Client: What surface does this nanobody cover on its target, the bacterial bleomycin resistance protein?

The target sequence is: MNASRMNPILPVSDLPHVVAVLTSILGRRATFVDGERWAQFDLGGGRLALAAGGAAEDGPALAVKVSRLDATVARLRADGYRVGDTGRGPHERSATVTVDGATGWSVVLYEPLEP

The starting nanobody is: QVQLQESGGGLVQAGGSLRLSCAASGSVSNFRLRGWYRQAPGKEREFVAGITIGGNALYADSVKGRFTISRDNAKNTVYLQMNSLKPEDTAVYYCAVVRIVRLYGGYLLDEDYAYWGQGTQVTVSS

Backbone model:
Amino acid sequence: MNASRMNPILPVSDLPHVVAVLTSILGRRATFVDGERWAQFDLGGGRLALAAGGAAEDGPALAVKVSRLDATVARLRADGYRVGDTGRGPHERSATVTVDGATGWSVVLYEPLEP
Amino acid sequence: QVQLQESGGGLVQAGGSLRLSCAASGSVSNFRLRGWYRQAPGKEREFVAGITIGGNALYADSVKGRFTISRDNAKNTVYLQMNSLKPEDTAVYYCAVVRIVRLYGGYLLDEDYAYWGQGTQVTVSS
């Protein structure tokens, strides 16, 4: 199976407040909170990230973990979809898929690097 | 590739203290979180405490103020100091090294690729 996890990443302006609201709604505490800039929640196999500050400027995204990034990108391009250049961070490779340009969010495919 | 050796578990009275140790063999430089999870009988494994490579400590809310995570980089070891123990802290405690992905300047934990210790029993009697 190529895709193994979906991670909505939602920008927020006031991370402590949103974490408190979601904790109340979900009946579950954040899995972790990193300062006032990032938080993760897990519920029922679902995962949500909250981004604040500079991270929020990238806008909303759905980050999708894939095991075969290059093949997935090649297939999407062959099918006529717009996929940006493959990027590389210290722990992952990634590529952004333009799904609905009118609403201002994107799909970010990522493939974790082996240690 | 990475082997984790826990020590320091045991039986303790409520209100007591224990210190868990986790020594790692092999390179952990590509992992962003070293920490502890626990599992009580009939429950899912849950995060307890972790320390990022930058030295930031993260705690589950149920242990904040009572547990302290620390590290000794020269010994490649992390420690969990557990104070004011309660019967609900009774569990098998697992040392872990968890891969993380860094997107948008944040962290996505990747427990699908993690190394786990064999576990050490902590039992807190009332």
């Amino acid at each position: 199976m190529n895709a193994s996890r979906m991670n909505p990443i939602l920008p927020v302006s006031d991370l402590p407040h949103v974490v408190a609201v979601l904790t109340s709604i979900l009946g579950r505490r954040a899995t972790f909170v990193d300062g006032e800039r990032w938080a993760q929640f897990d519920l029922g196999g679902g995962r949500l990230a909250l981004a604040a500050g500079g991270a929020a400027e990238d806008g909303p995204a759905l980050a999708v973990k894939v095991s075969r990034l290059d093949a997935t990108v090649a297939r999407l391009r062959a099918d006529g979809y717009r996929v940006g250049d493959t990027g590389r961070g210290p722990h992952e490779r990634s590529a952004t898929v333009t799904v609905d340009g009118a609403t201002g969010w994107s799909v970010v495919l990522y493939e974790p690097l082996e240690p | 590739q990475v082997q984790l050796q826990e020590s320091g578990g045991g039986l303790v009275q409520a209100g007591g203290s224990l210190r868990l140790s986790c020594a790692a063999s092999g390179s952990v430089s590509n992992f962003r979180l070293r920490g502890w999870y626990r599992q009580a009988p009939g429950k899912e494994r849950e995060f307890v405490a972790g320390i990022t490579i930058g030295g930031n400590a993260l705690y589950a809310d149920s242990v904040k103020g009572r547990f302290t995570i620390s590290r000794d980089n020269a010994k490649n070891t992390v420690y969990l100091q557990m104070n004011s123990l309660k019967p609900e802290d009774t569990a098998v405690y697992y040392c872990a090294v968890v891969r993380i992905v860094r997107l948008y300047g944040g962290y996505l934990l990747d427990e699908d690729y993690a190394y786990w210790g064999q576990g050490t029993q902590v039992t807190v009697s009332s």

Consultant: It covers a face of beta strands and adjoining loops, where aromatic and aliphatic side chains lie among charged ones. CDR3 makes most of the contacts. All structures and outcomes here are computed predictions, not measurements. Numbering is sequential along each chain, not by an antibody scheme.

Client: Taking that nanobody as the reference, what do L109I and Y113E do?

Consultant: They are predicted to weaken binding. The binder's Leu109 rests on target Phe32 and makes a backbone hydrogen bond to target Arg47, while its Tyr113 has no steady partner. The mutant cannot be placed reliably, so the cause is unclear.

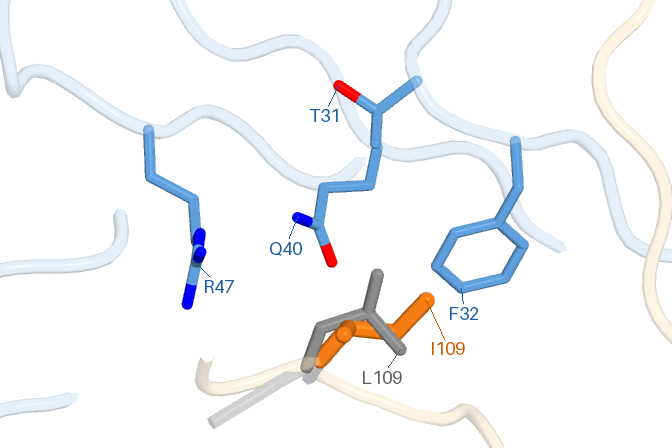
L109I near target Phe32 and Arg47, with the old side chain gray, the new one orange and target residues blue. In every panel, a dashed line is a polar contact in that particular model; the text goes by what most predictions agree on, which may be fewer bonds.

Client: What about N30E with R102W?

Consultant: Predicted binding is weaker. In the reference, Asn30 touches target Pro115, and Arg102 makes a backbone hydrogen bond to target Glu92. Tryptophan removes a positive charge near target Arg37 but adds bulk, and no dependable pose emerges.

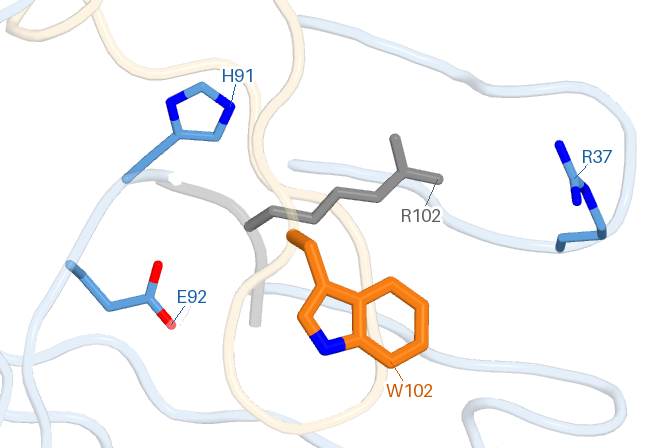
R102W beside target Arg37, His91 and Glu92.

Client: And G106M with Y107F?

Consultant: The modelled interface deteriorates sharply, leaving the pose uncertain. Binder Gly106 grazes target Trp38, with which binder Tyr107 forms a backbone hydrogen bond. Methionine may crowd this stretch, though tyrosine's lost hydroxyl could also matter.

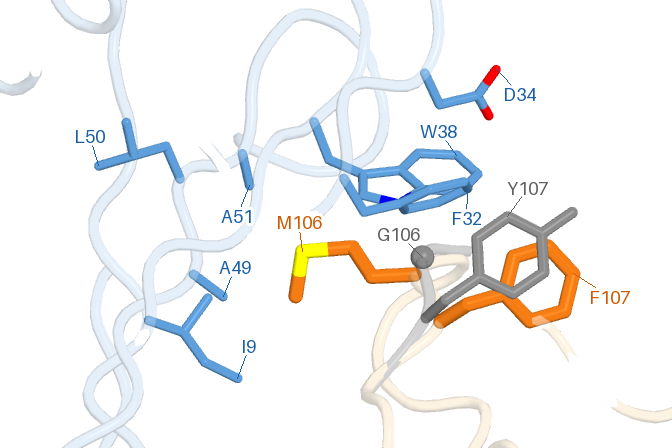
G106M and Y107F near target Phe32, Asp34 and Trp38.

Client: How does F31Y with N56H fare?

Consultant: It is predicted to strengthen binding greatly, and becomes the reference. Where binder Phe31 touched target Pro115, Tyr31 lies against the target's His91, Leu113 and Glu114. Binder Asn56 had no steady partner, whereas His56 packs against target Asp34 and hydrogen-bonds to it, a natural pairing of imidazole and carboxylate. Binder Asn30 also gains a backbone hydrogen bond to target His91. Either substitution, or both, could be responsible.

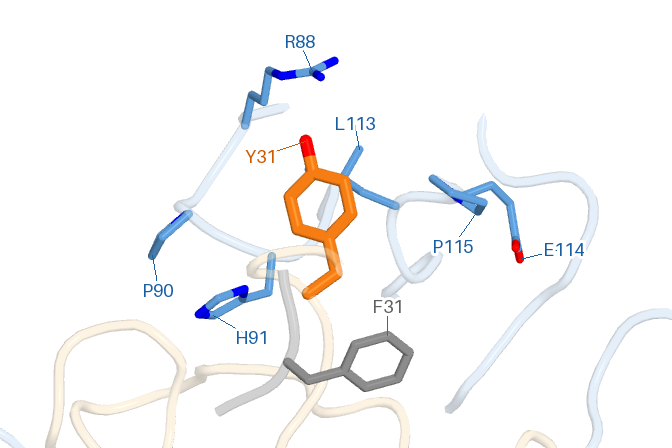
F31Y among target His91, Leu113, Glu114 and Pro115.

Client: What happens with R99M and Y104D?

Consultant: They are expected to reduce affinity greatly, with no trustworthy pose. Binder Arg99 lies against target Pro112 and Glu114, and binder Tyr104 against target Ile9, Asp58, Ala61 and Val108. Aspartate plausibly sacrifices that packing and repels Asp58.

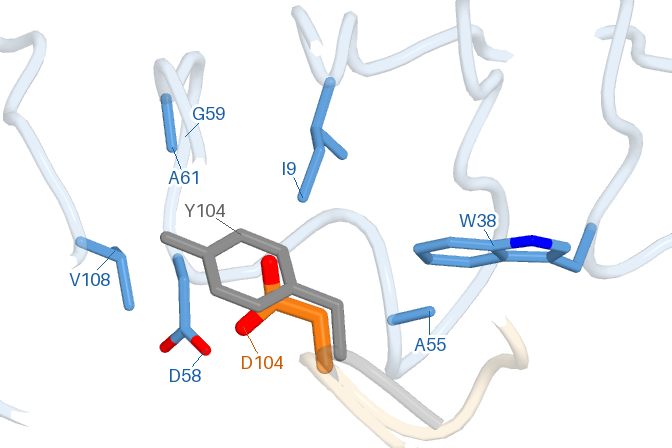
Y104D near target Ile9, Asp58, Ala61 and Val108.

Client: And Y31V with I100L?

Consultant: Predicted binding is about the same, so the reference stays. Binder Val31 keeps target His91 and adds a backbone hydrogen bond to it, but loses target Leu113 and Glu114. Binder Leu100 touches His91 as isoleucine did. Gains and losses, here and elsewhere, seem to cancel.

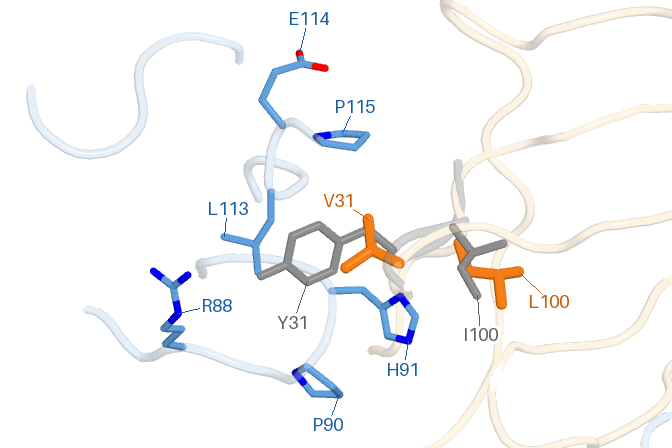
Y31V and I100L near target His91, Leu113 and Glu114.

Client: What of V101Y with R102N?

Consultant: This mutant is predicted to impair binding severely. Binder Val101 nestles against target Glu92, Tyr110 and Pro112, and binder Arg102 against target Pro90 and His91. Tyrosine may be too large for valine's place, but there is no reliable pose to confirm it.

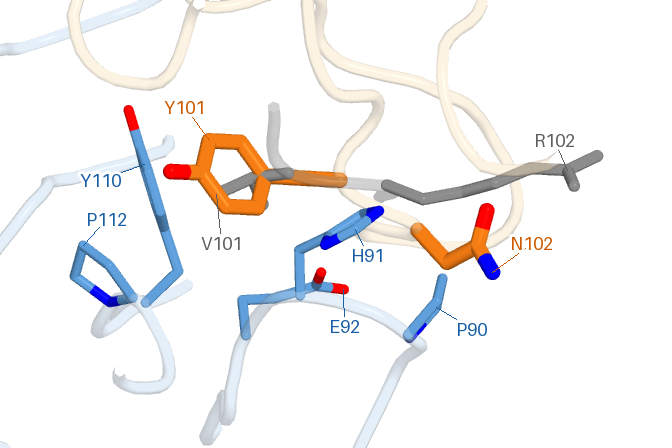
V101Y and R102N beside target Pro90, Glu92, Tyr110 and Pro112.

Client: How about R99L with L103N?

Consultant: Predicted binding is much weaker, and the placement is unresolved. Binder Leu103 contacts target Glu92 and Tyr110, and polar asparagine probably suits that aromatic ring less well. Losing binder Arg99 beside target Glu114 may contribute.

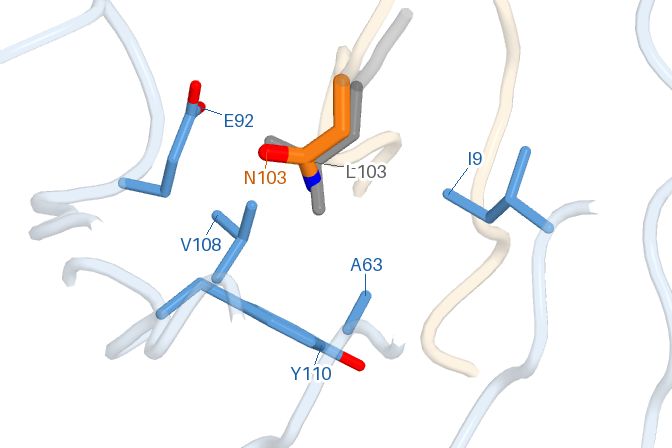
L103N near target Glu92, Val108 and Tyr110.

Client: And R99W with I100Q?

Consultant: The modelled interface deteriorates greatly, with no settled pose. Binder Ile100 normally leans on target His91. Replacing binder Arg99 removes a like charge near target Lys65, but any relief is apparently outweighed, perhaps by tryptophan's bulk or glutamine's polarity.

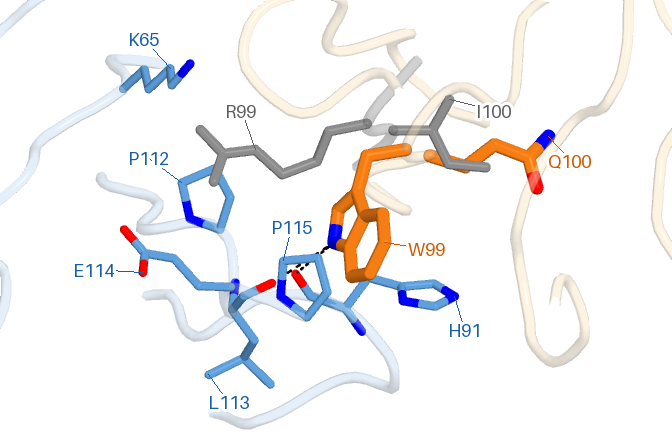
R99W and I100Q near target Lys65, His91, Pro112 and Glu114.

Client: What do R102N and L109F do together?

Consultant: They are predicted to weaken binding. Binder Asn102 keeps the backbone hydrogen bond to target Glu92 but loses arginine's packing against target Pro90 and His91. Binder Phe109 retains leucine's contacts with target Phe32 and Arg47. That suggests the shorter side chain at 102 is the cost, although contacts also shift elsewhere.

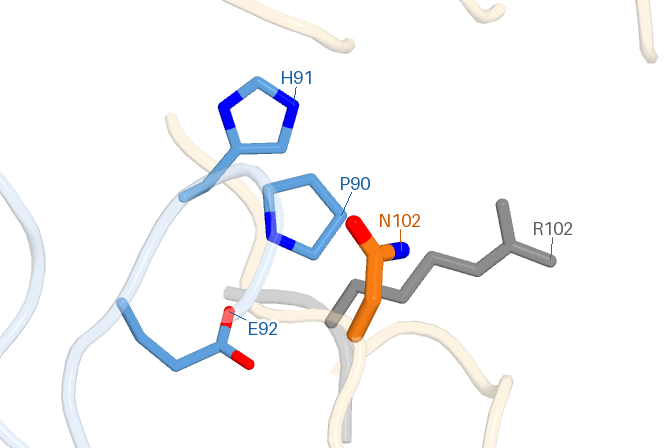
R102N beside target Pro90, His91 and Glu92.

Client: What about L108A with D110N?

Consultant: Expected affinity falls steeply, and the new contacts are uncertain. Binder Leu108 sits against target Asn7, Trp38 and Tyr110, while binder Asp110 forms a salt bridge with target Lys65. Alanine would fill less space, and neutral asparagine cannot form that bridge.

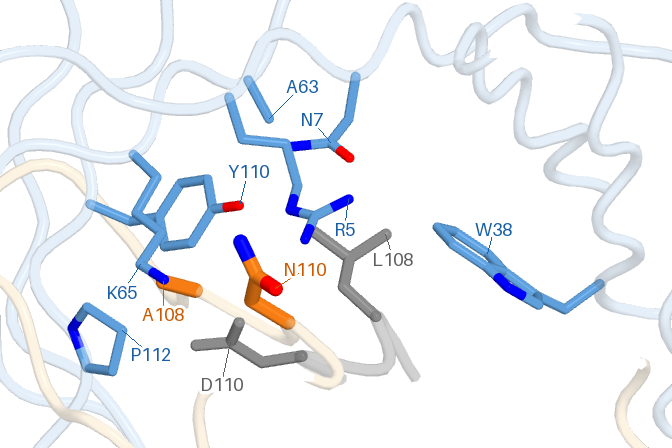
L108A and D110N laid onto the reference's pose, near target Asn7, Trp38, Lys65 and Tyr110.

Client: And Y59V with E111Y?

Consultant: Predicted binding is far weaker, without a credible pose. Binder Tyr59 only brushes target Thr31, Phe32 and Val33, whereas binder Glu111 forms a salt bridge with target Arg47. Losing that charge pair is the likelier cause.

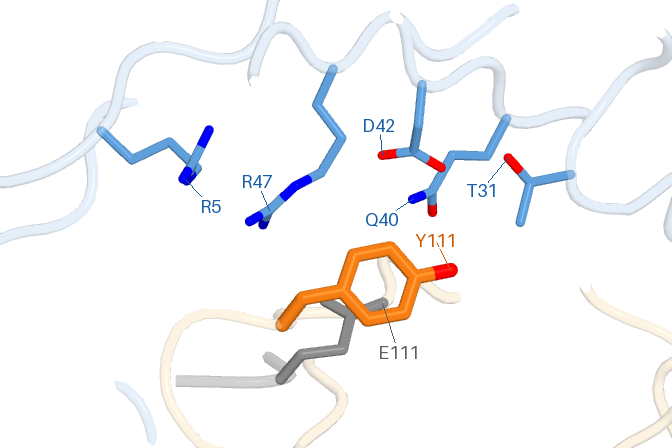
E111Y near target Arg5, Gln40 and Arg47.

Client: How does N30R with Y104R fare?

Consultant: It is predicted to improve binding, and becomes the reference. Binder Arg104 gives up tyrosine's contacts with target Ala61 and Val108 but still reaches Ile9. It also touches the target's Ala55, forms a salt bridge with Asp58 and hydrogen-bonds to the backbone of Asp58 and Gly59. A long chain with a positive tip seems to suit this acidic loop. Binder Arg30 merely skims target His91, losing asparagine's backbone hydrogen bond, so position 104 looks the likelier contributor, though it is not isolated.

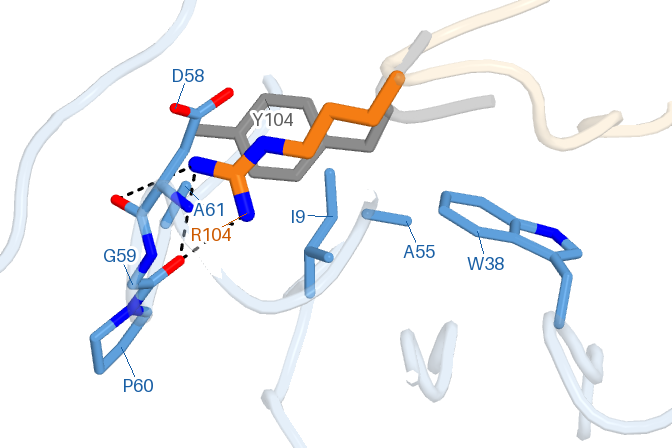
Y104R beside target Ile9, Ala55, Asp58 and Gly59.

Client: What happens with R32K and L58F?

Consultant: They are predicted to impair binding greatly. Binder Lys32 keeps the salt bridge with target Glu114 but loses arginine's packing there. Binder Phe58 keeps target Phe32 but loses Asp34. Binder Lys64 and Ile100 also lose hydrogen bonds, while binder Asp61 regains a salt bridge with target Arg29. These modest changes only partly explain so large an effect.

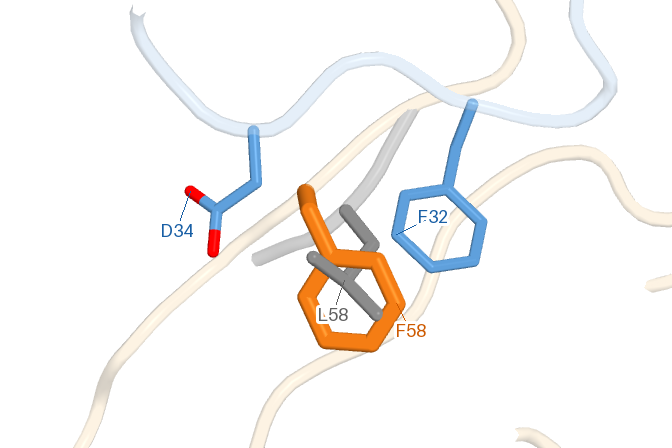
L58F beside target Phe32 and Asp34.

Client: And T52I with G54D?

Consultant: The modelled interface improves, and this mutant becomes the reference. Neither original CDR2 residue has a steady target contact. Binder Ile52 just grazes target His91, and binder Asp54 finds no partner. Elsewhere, binder Leu108 gains target Gln40, while binder Arg102 and Arg104 lose target His91 and Ala55, respectively. The contacts do not explain the gain.

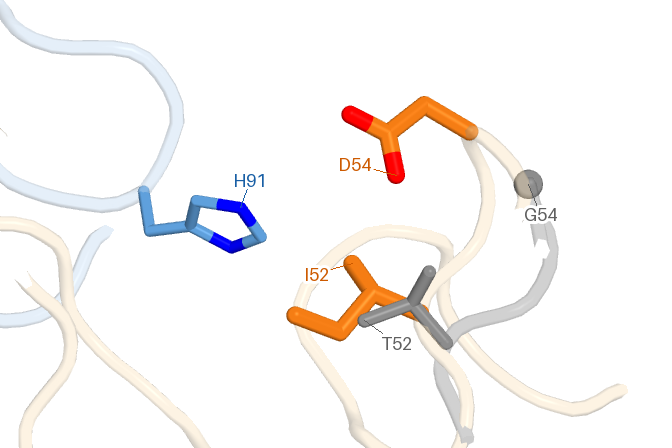
T52I and G54D with target His91.

Client: Which design is best overall?

Consultant: The one carrying N30R, F31Y, T52I, G54D, N56H and Y104R. Its predicted binding is far stronger than the starting nanobody's, and its interface is modelled with confidence.

Its sequence is: QVQLQESGGGLVQAGGSLRLSCAASGSVSRYRLRGWYRQAPGKEREFVAGIIIDGHALYADSVKGRFTISRDNAKNTVYLQMNSLKPEDTAVYYCAVVRIVRLRGGYLLDEDYAYWGQGTQVTVSS

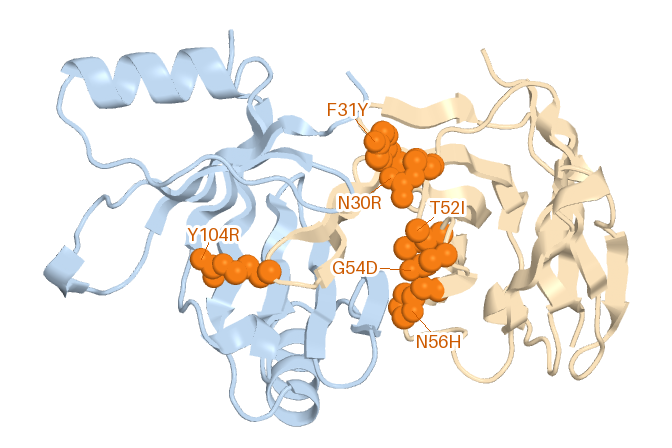
The whole final complex, with the target pale blue, the binder pale orange and side chains that differ from the start as orange spheres.

Client: So what does this target want from a binder?

Consultant: The predictions favor a CDR3 with an aliphatic core. The binder's Val101 and Leu103 lie against target Tyr110, its Leu108 against target Trp38, and its Leu109 against target Phe32. Around them they favor complementary charges: the binder's Asp110, Glu111 and Asp112 facing the target's Lys65, Arg47 and Arg5, and binder Arg104 facing target Asp58.

Outside CDR3, they favor binder His56 and Leu58 by target Asp34 and Phe32, and a side chain at binder position 31 that packs against target His91. Tyrosine serves, as does valine when paired with Leu100. The binder's Ile52 and Asp54 are favored together, for no evident reason.

Because substitutions come in pairs, single-position lessons remain inferences. With that caution, the predictions argue against an acid at binder position 104, added bulk at 58, 101 or 106, smaller or polar replacements for the core leucines, neutralizing Asp110 or Glu111, and replacing the arginines at 32, 99 or 102.